Biochemist: How does a binder grip a site that mixes charged side chains, which are costly to strip of water, with greasy patches on strands and a helix? Our target is the IRS-type PTB domain of insulin receptor substrate 1 from Drosophila sechellia.

The target sequence: YDQVWQVVIQKKGISEKVGITGTYHCCLTSKSLTFVCIGPEKTPNGEDRVASIEILLTTIRRCGHASPQCIFYVELGRQSVLGSGDLWMETDNAAVATNMHNMILSAMSAKTESN

The starting 88-residue minibinder: MKVDLRDVEVRRRGGRSVEPPSAEREAEIKRDDDDDRPYVEVRVDGRRFSVFLMYDDDTGEYFPMYEFPEDDDDRLYVYATEVELVEA

Predicted structure:
């Protein structure tokens, strides 16, 4: 992976519906963001958490970050492995959210050119 | 309903920001026909741009989003750094 961040995916957007809530490692490559589950395999309600999921960068429509709230968010397109919808994730600090945004934006620009 | 846009910027893909001489900062929230995503239209130098928003229904706040350009390098994109609801 080119970069790895620890995030807490919030119970917002589509995350609860698809089972991708809680602590994950968000791993960036030239092609994708991969989320790898950290901690318990089940939610407090006993539901299975997504263990690992790869989201192609080409299926991300938009993203942003909210400073100083330490939040990074993405909008997924219909072609994403999770379907269309939003993911919200809390970072350790605002600098991490900013770094995620800049690194992902850069990777998406490079992928468009390498097509 | 309307929002106030702060620090409106115009950029090319990978390029420098171009601050407009004047831009309307207060805009009416609209909905995208295809995915019901909230957005606003911003007029910059006589051209219309869309700024898409993320809505947090827990706090009632809107946040600006960055749209990723496709293969067209000449497209201009308009961003705001902060969005605030004007009418409660």
């Amino acid at each position: 992976y080119d970069q790895v961040w620890q995030v807490v995916i919030q119970k917002k957007g589509i995350s609860e519906k698809v089972g991708i809530t809680g602590t994950y490692h968000c791993c960036l490559t030239s092609k994708s963001l991969t989320f790898v589950c950290i901690g318990p395999e089940k939610t407090p309600n006993g539901e299975d958490r997504v263990a690992s999921i790869e989201i192609l960068l080409t299926t991300i429509r938009r993203c942003g970050h909210a400073s100083p709230q330490c939040i990074f968010y993405v909008e997924l397109g219909r072609q994403s492995v999770l379907g269309s919808g939003d993911l919200w994730m809390e970072t350790d600090n605002a600098a991490v959210a900013t770094n995620m945004h800049n690194m992902i934006l850069s990777a998406m620009s490079a992928k468009t050119e390498s097509n | 309903m309307k929002v106030d846009l702060r620090d409106v910027e115009v950029r090319r893909r990978g390029g420098r920001s171009v601050e407009p001489p004047s831009a309307e900062r207060e805009a009416e929230i609209k909905r995208d026909d295809d995915d019901d995503r909230p957005y606003v239209e911003v007029r910059v130098d006589g051209r219309r741009f869309s700024v898409f928003l993320m809505y947090d229904d827990d706090t009632g706040e809107y946040f600006p989003m960055y749209e990723f350009p496709e293969d067209d390098d000449d497209r201009l994109y308009v961003y705001a750094t902060e969005v605030e609801l004007v009418e409660a």

Structural biologist: Every structure and outcome here is computed, not measured. Mutated residues are always the binder's, and the partners they touch are the target's. Each design builds on the running best.

Biochemist: Arg43 has no steady partner, while Phe52 rests against target Arg62. Suppose we introduce Arg43Glu and Phe52Trp into these strands. What happens to binding?

Structural biologist: Little change is predicted, so the start stays. Tryptophan meets the same arginine, apparently gaining little from its larger ring.

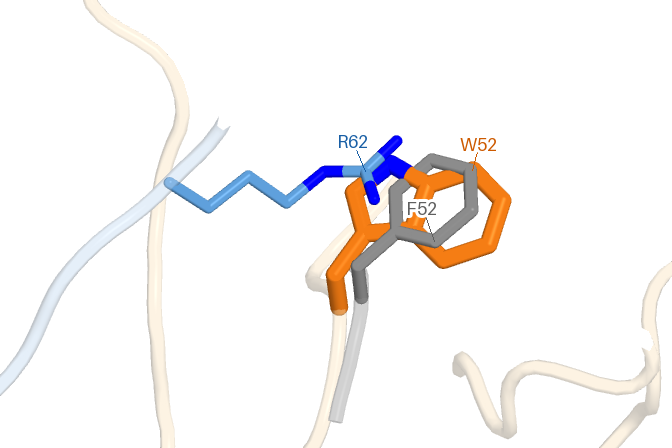
Phe52Trp beside target Arg62, with the old side chain gray, the new one orange and the target blue. In every panel, a dashed line is a polar contact in that particular model; the text follows the consensus of the predictions, so the two can differ.

Biochemist: Strand residue Tyr55 grazes target Trp88, and loop residue Asp71 touches Thr112. Does a Tyr55Trp, Asp71Leu design bind more tightly?

Structural biologist: No, predicted binding is far weaker. Its placement is uncertain, so contacts cannot tell us why.

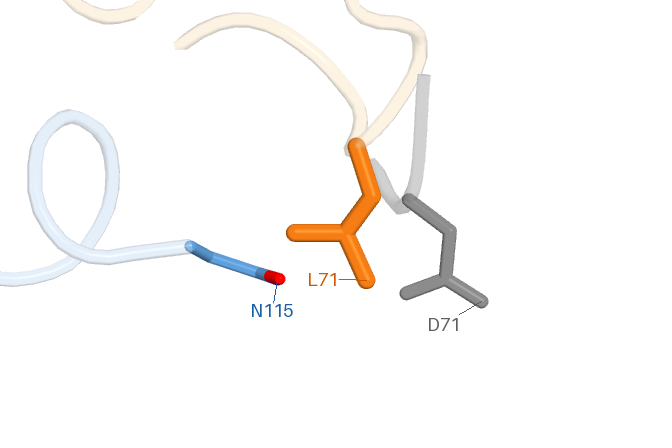
Asp71Leu near target Asn115, with the old binder laid onto the new pose.

Biochemist: Loop residue Pro69 has no regular contact. Would you keep Pro69Ile or drop it?

Structural biologist: Drop it; predicted binding suffers. No reliable pose emerges, though proline may help shape this loop.

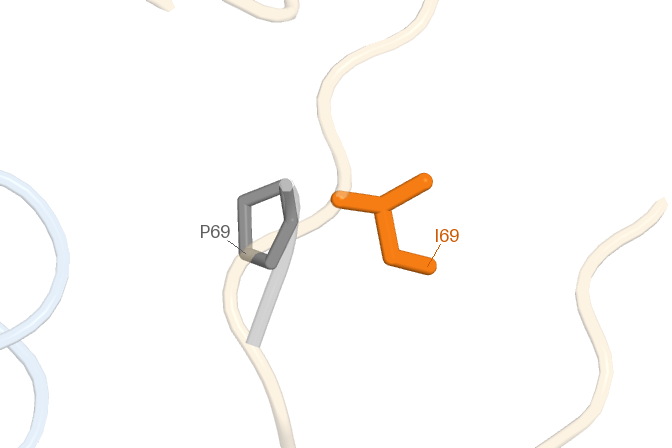
Pro69Ile, with no target residue close enough to draw.

Biochemist: In the strands, Asp56 pairs with target Lys12 and touches Trp88, while Met65 lies against Arg62 and Tyr73. What would Asp56Asn with Met65Ser do?

Structural biologist: Modelled binding weakens greatly, and the pose is doubtful. Losing the charge, the nonpolar bulk or both could be responsible.

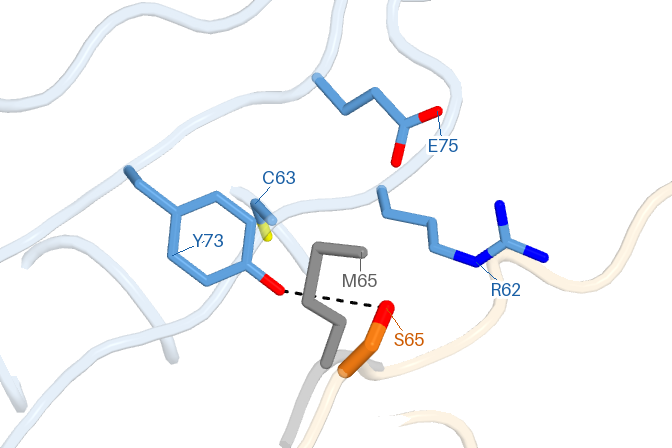
Met65Ser among target Arg62, Cys63, Tyr73 and Glu75.

Biochemist: Strand residue Asp4 and loop residue Asp57 lack steady partners, and Tyr55 skims target Trp88. Do Asp4Arg, Tyr55Arg and Asp57Pro tighten binding?

Structural biologist: Yes, in the prediction, making this the running best. Pro57 and binder Asp56 now nestle against target Lys12, while the arginines make little or no contact. Proline may steady the loop, but no mutation earns individual credit.

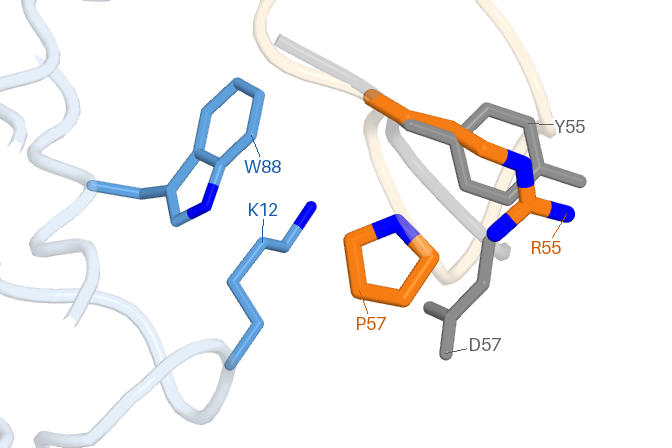
Asp57Pro and Tyr55Arg with target Lys12 and Trp88.

Biochemist: Phe52 touches target Arg62. Loop residue Phe68 contacts Ile60, Arg62, Cys63, Leu105 and Met108, and shares a backbone hydrogen bond with Arg61. Would you keep Phe52Trp with Phe68Pro?

Structural biologist: Keep both; predicted binding improves. Trp52 stays on Arg62, while Pro68 leaves the target strand and sits on helix residues Leu105, Met108 and Ser109. Since tryptophan changes little in its earlier pairing, I suspect proline's rigidity helps, though it isn't isolated here.

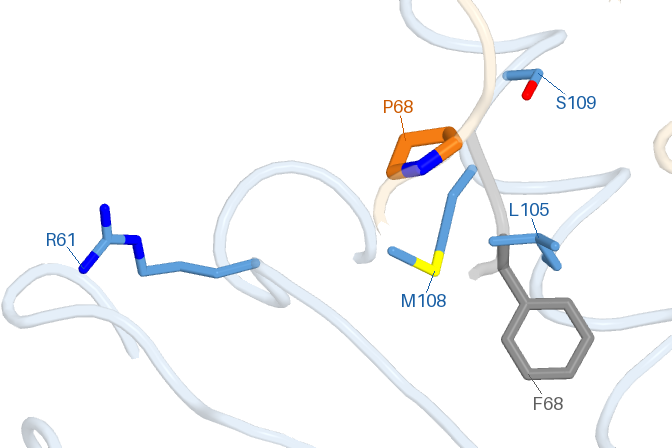
Phe68Pro with target Arg61, Leu105, Met108 and Ser109, the old binder laid onto the new pose.

Biochemist: Ser22, in a loop, has no steady partner. Suppose we make Ser22Thr?

Structural biologist: Expect little change in binding; the running best stands. Threonine finds no lasting contact either.

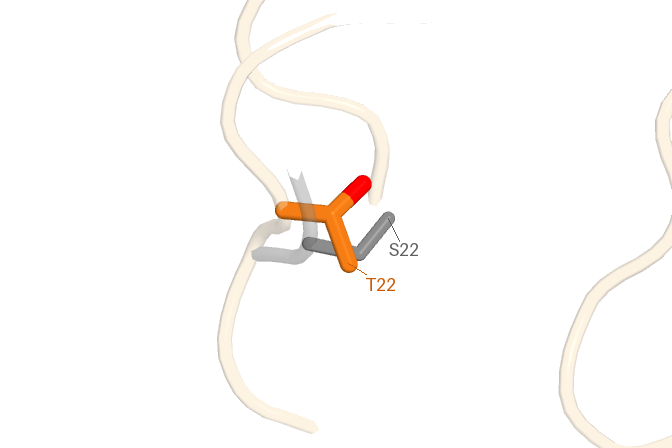
Ser22Thr, with no target residue within drawing range.

Biochemist: Loop residue Arg13 touches target Ser106 and Ser109 and pairs with Glu113. Strand residue Met54 meets Tyr73, Asp86 and Trp88. Is binding tighter with Arg13Leu and Met54Tyr?

Structural biologist: Slightly, by prediction, and both carry forward. Leu13 lies on target Leu105 and Ser106, and Tyr54 on Lys12 and Trp88. Nonpolar contact with the helix may outweigh the lost salt bridge, but this design cannot separate the mutations.

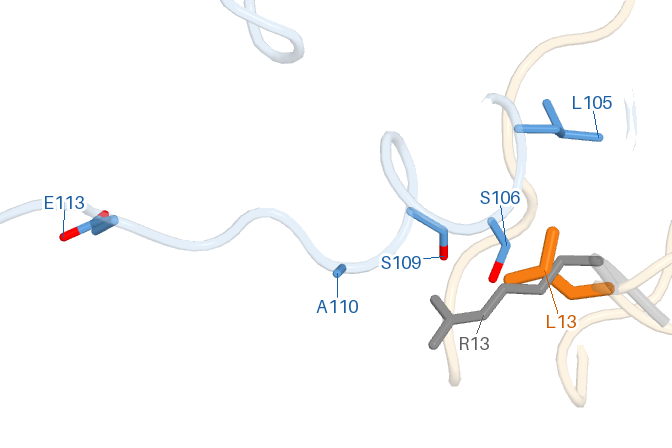
Arg13Leu beside target Leu105, Ser106, Ser109 and Glu113.

Biochemist: Pro68 touches target Leu105, Met108 and Ser109. Keep or drop Pro68Val?

Structural biologist: Drop it; computed binding weakens. Valine trades Leu105 for Thr112, and binder Leu13 loses target Ser106. Proline's ring probably holds the loop in a way valine cannot.

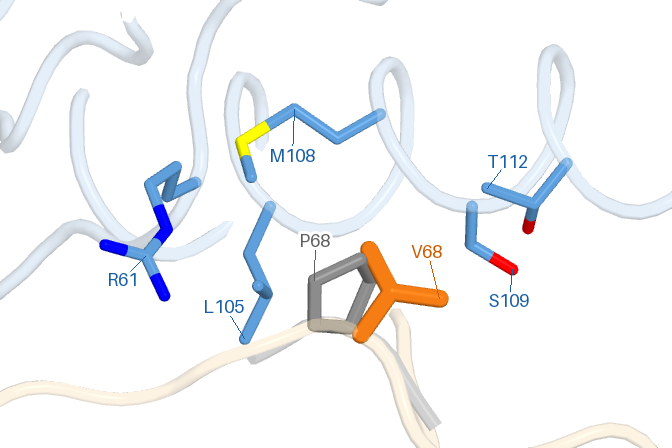
Pro68Val with target Leu105, Met108, Ser109 and Thr112.

Biochemist: Leu13 and Pro68 both rest on the target helix, sharing Leu105. What if we introduce Leu13Asn and Pro68Met?

Structural biologist: Predicted binding falls sharply. Asn13 makes a backbone hydrogen bond to Ser109, and Met68 reaches the target strand from Ile60 to Cys63. The pose shifts, however, and binder Asp35 loses its salt bridges to target Arg61 and Arg62, which may outweigh those gains.

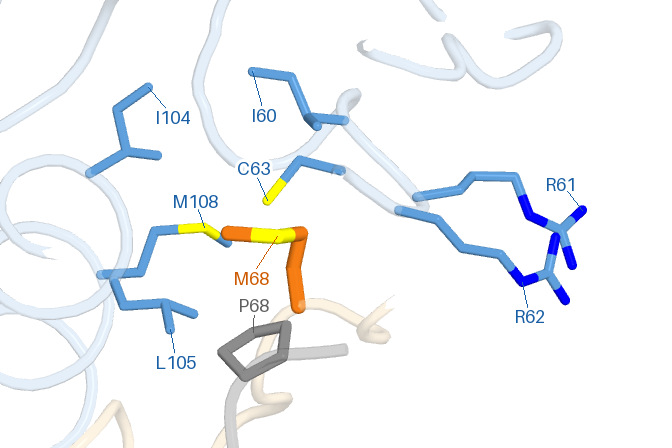
Pro68Met with target Ile60 through Cys63, Leu105 and Met108.

Biochemist: Leu13 contacts target Leu105 and Ser106, and neighboring Gly14 brushes Asn102. Does Leu13Arg with Gly14Asn bind more tightly?

Structural biologist: No, far less tightly in the model. Arg13 regains Glu113 but leaves Leu105, and Asn14 only skims the helix. Losing leucine's packing or glycine's flexibility could explain it.

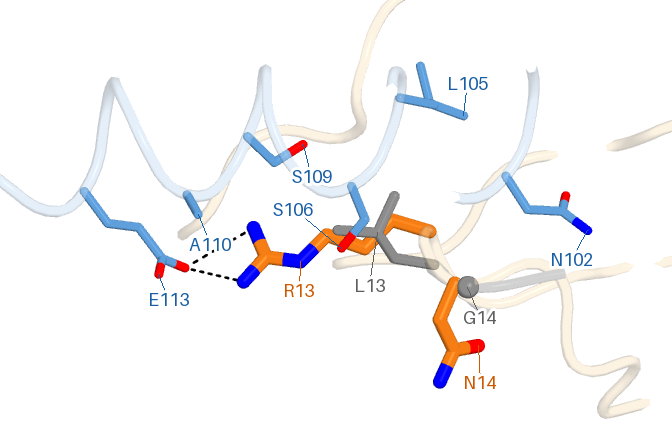
Leu13Arg and Gly14Asn near target Asn102, Leu105, Ser106 and Glu113.

Biochemist: With Pro68 still on target Leu105, Met108 and Ser109, would you keep Pro68Asp?

Structural biologist: Drop it; predicted binding suffers badly. In a shifted pose, aspartate hydrogen-bonds to target His101 and retains Leu105, while binder Asp56 loses its salt bridge to target Lys12. A charge probably suits this greasy patch poorly.

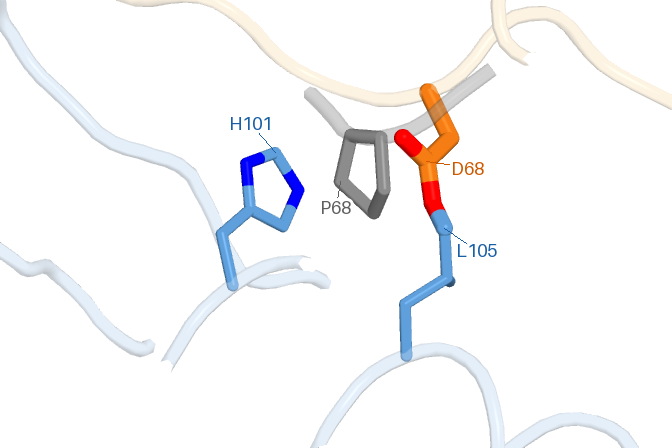
Pro68Asp with target His101 and Leu105, the old binder laid onto the new pose.

Biochemist: Loop residue Arg37 pairs with target Glu75 and Asp86, though close to the like-charged Arg62. Strand residue Tyr79 touches and hydrogen-bonds to His65. Suppose we make Arg37Asn and Tyr79Asp?

Structural biologist: Binding is expected to weaken. Asp79 retains His65, but Asn37 hardly reaches Glu75. The lost salt bridges are a plausible cause, although removing the aromatic ring may also matter.

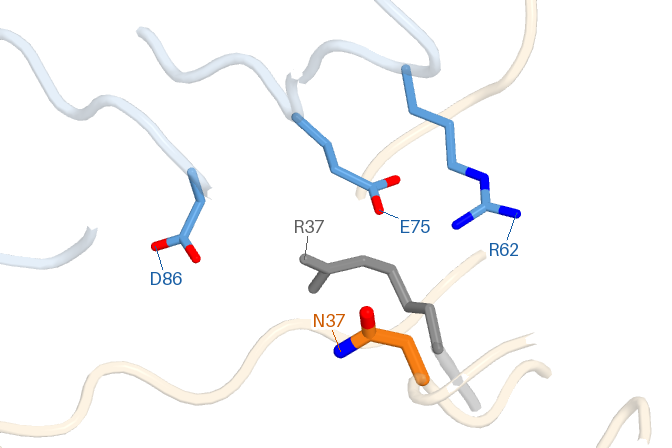
Arg37Asn with target Arg62, Glu75 and Asp86.

Biochemist: Tyr54 leans on target Lys12 and Trp88. Does the reversal Tyr54Met bind more tightly than the running best?

Structural biologist: Yes, slightly by prediction, and it takes over. Methionine returns to Tyr73, Asp86 and Trp88, where a nonaromatic chain seems to fit better. Only Arg13Leu remains from that earlier pair, which supports leucine as its useful half.

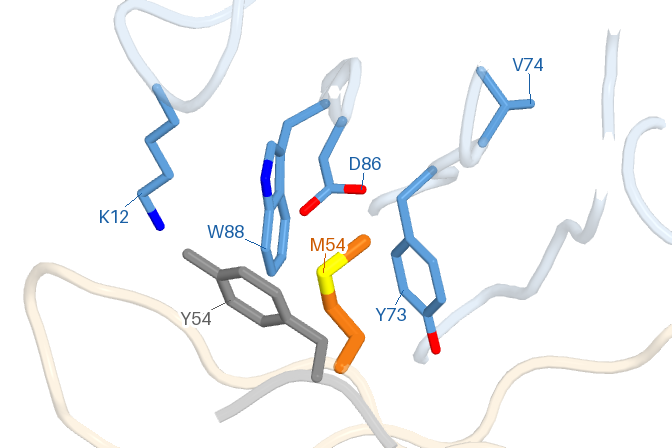
Tyr54Met among target Lys12, Tyr73, Asp86 and Trp88.

Biochemist: Binder loop residues Arg12 and Glu24 have no steady partners. Keep or drop Arg12Asp with Glu24Asp?

Structural biologist: Keep them; computed binding improves slightly. Neither aspartate holds the target. Binder Pro69 gains target Leu105, but the contacts offer no clear explanation.

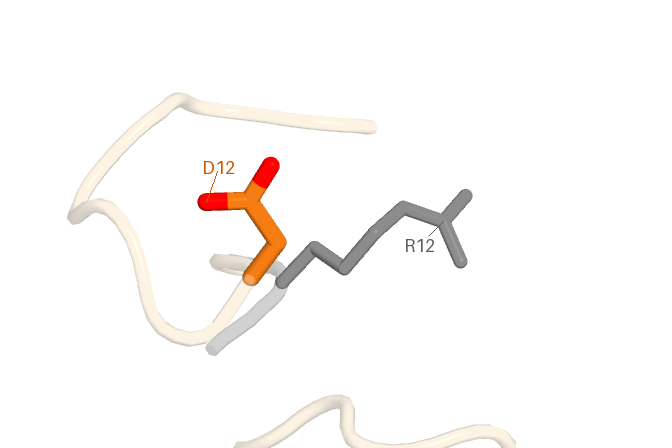
Arg12Asp, with no target residue near enough to show.

Biochemist: Leu13 and Pro68 now share target Leu105 and Ser109. What happens if Leu13Arg and Pro68Phe restore the starting residues?

Structural biologist: Predicted binding is much weaker. Phe68 reaches both strand and helix, but Arg13 scarcely touches the target, and binder Asp35 loses its salt bridge to target Arg61. Broader contact at one position apparently doesn't compensate for losses elsewhere.

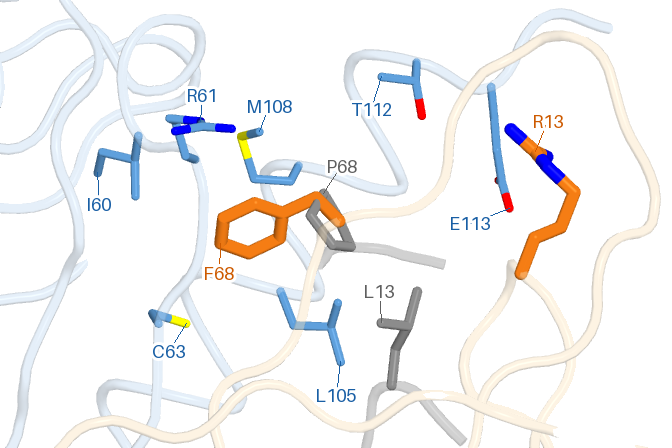
Pro68Phe and Leu13Arg with target Ile60, Arg61, Leu105, Met108 and Glu113.

Biochemist: Met54 sits against target Tyr73, Asp86 and Trp88. Does Met54Leu tighten binding?

Structural biologist: Slightly, the model suggests, so it carries forward. Leucine has the same partners and, being less flexible, may give up less freedom on binding.

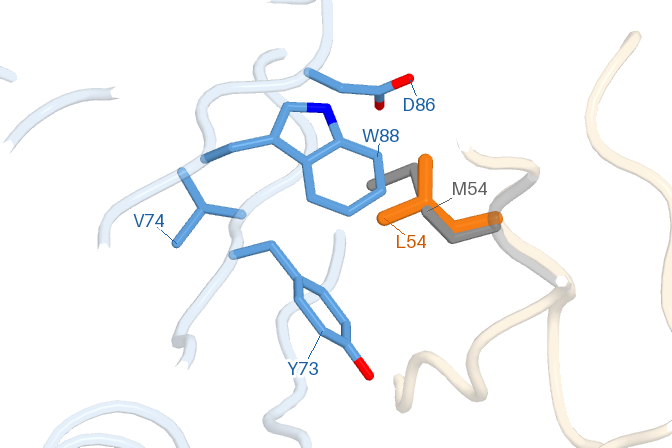
Met54Leu among target Tyr73, Val74, Asp86 and Trp88.

Biochemist: Which design is best overall?

Structural biologist: That one, predicted to bind far better than the start. It carries Asp4Arg, Arg12Asp, Arg13Leu, Glu24Asp, Phe52Trp, Met54Leu, Tyr55Arg, Asp57Pro and Phe68Pro.

Its sequence: MKVRLRDVEVRDLGGRSVEPPSADREAEIKRDDDDDRPYVEVRVDGRRFSVWLLRDPDTGEYFPMYEPPEDDDDRLYVYATEVELVEA

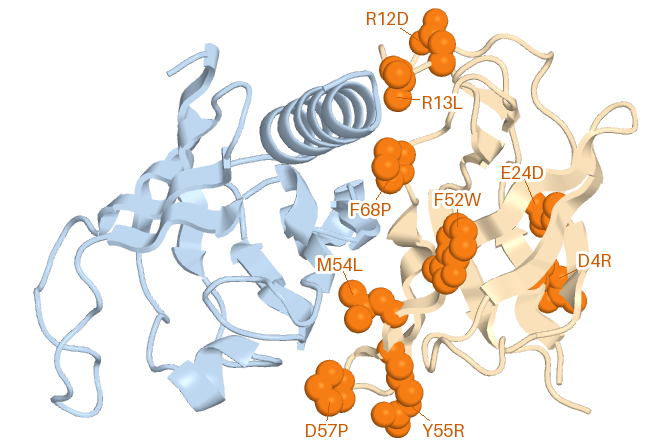
The final complex, with the target pale blue, the binder pale orange and side chains that differ from the start as orange spheres.

Biochemist: So what does this target want from a binder?

Structural biologist: The predictions favor a strand laid alongside the target's, with binder Tyr66 bonded backbone to backbone with target Cys63, and binder Phe63 and Met65 against target Tyr73. At binder position 54, facing target Tyr73 and Trp88, leucine edges out methionine, which edges out tyrosine. Against the helix around target Leu105, they favor binder Leu13, Pro68 and Pro69.

Complementary charges surround this packing: binder Asp35 meets target Arg61 and Arg62, binder Arg37 meets target Glu75 and Asp86, and binder Asp56 and Asp58 meet target Lys12.

The predictions argue against replacing either proline at the helix, especially with aspartate at 68. They also disfavor polar residues at binder positions 13 and 65 and uncharged ones at 37 and 56, although that evidence comes mostly from combined mutations.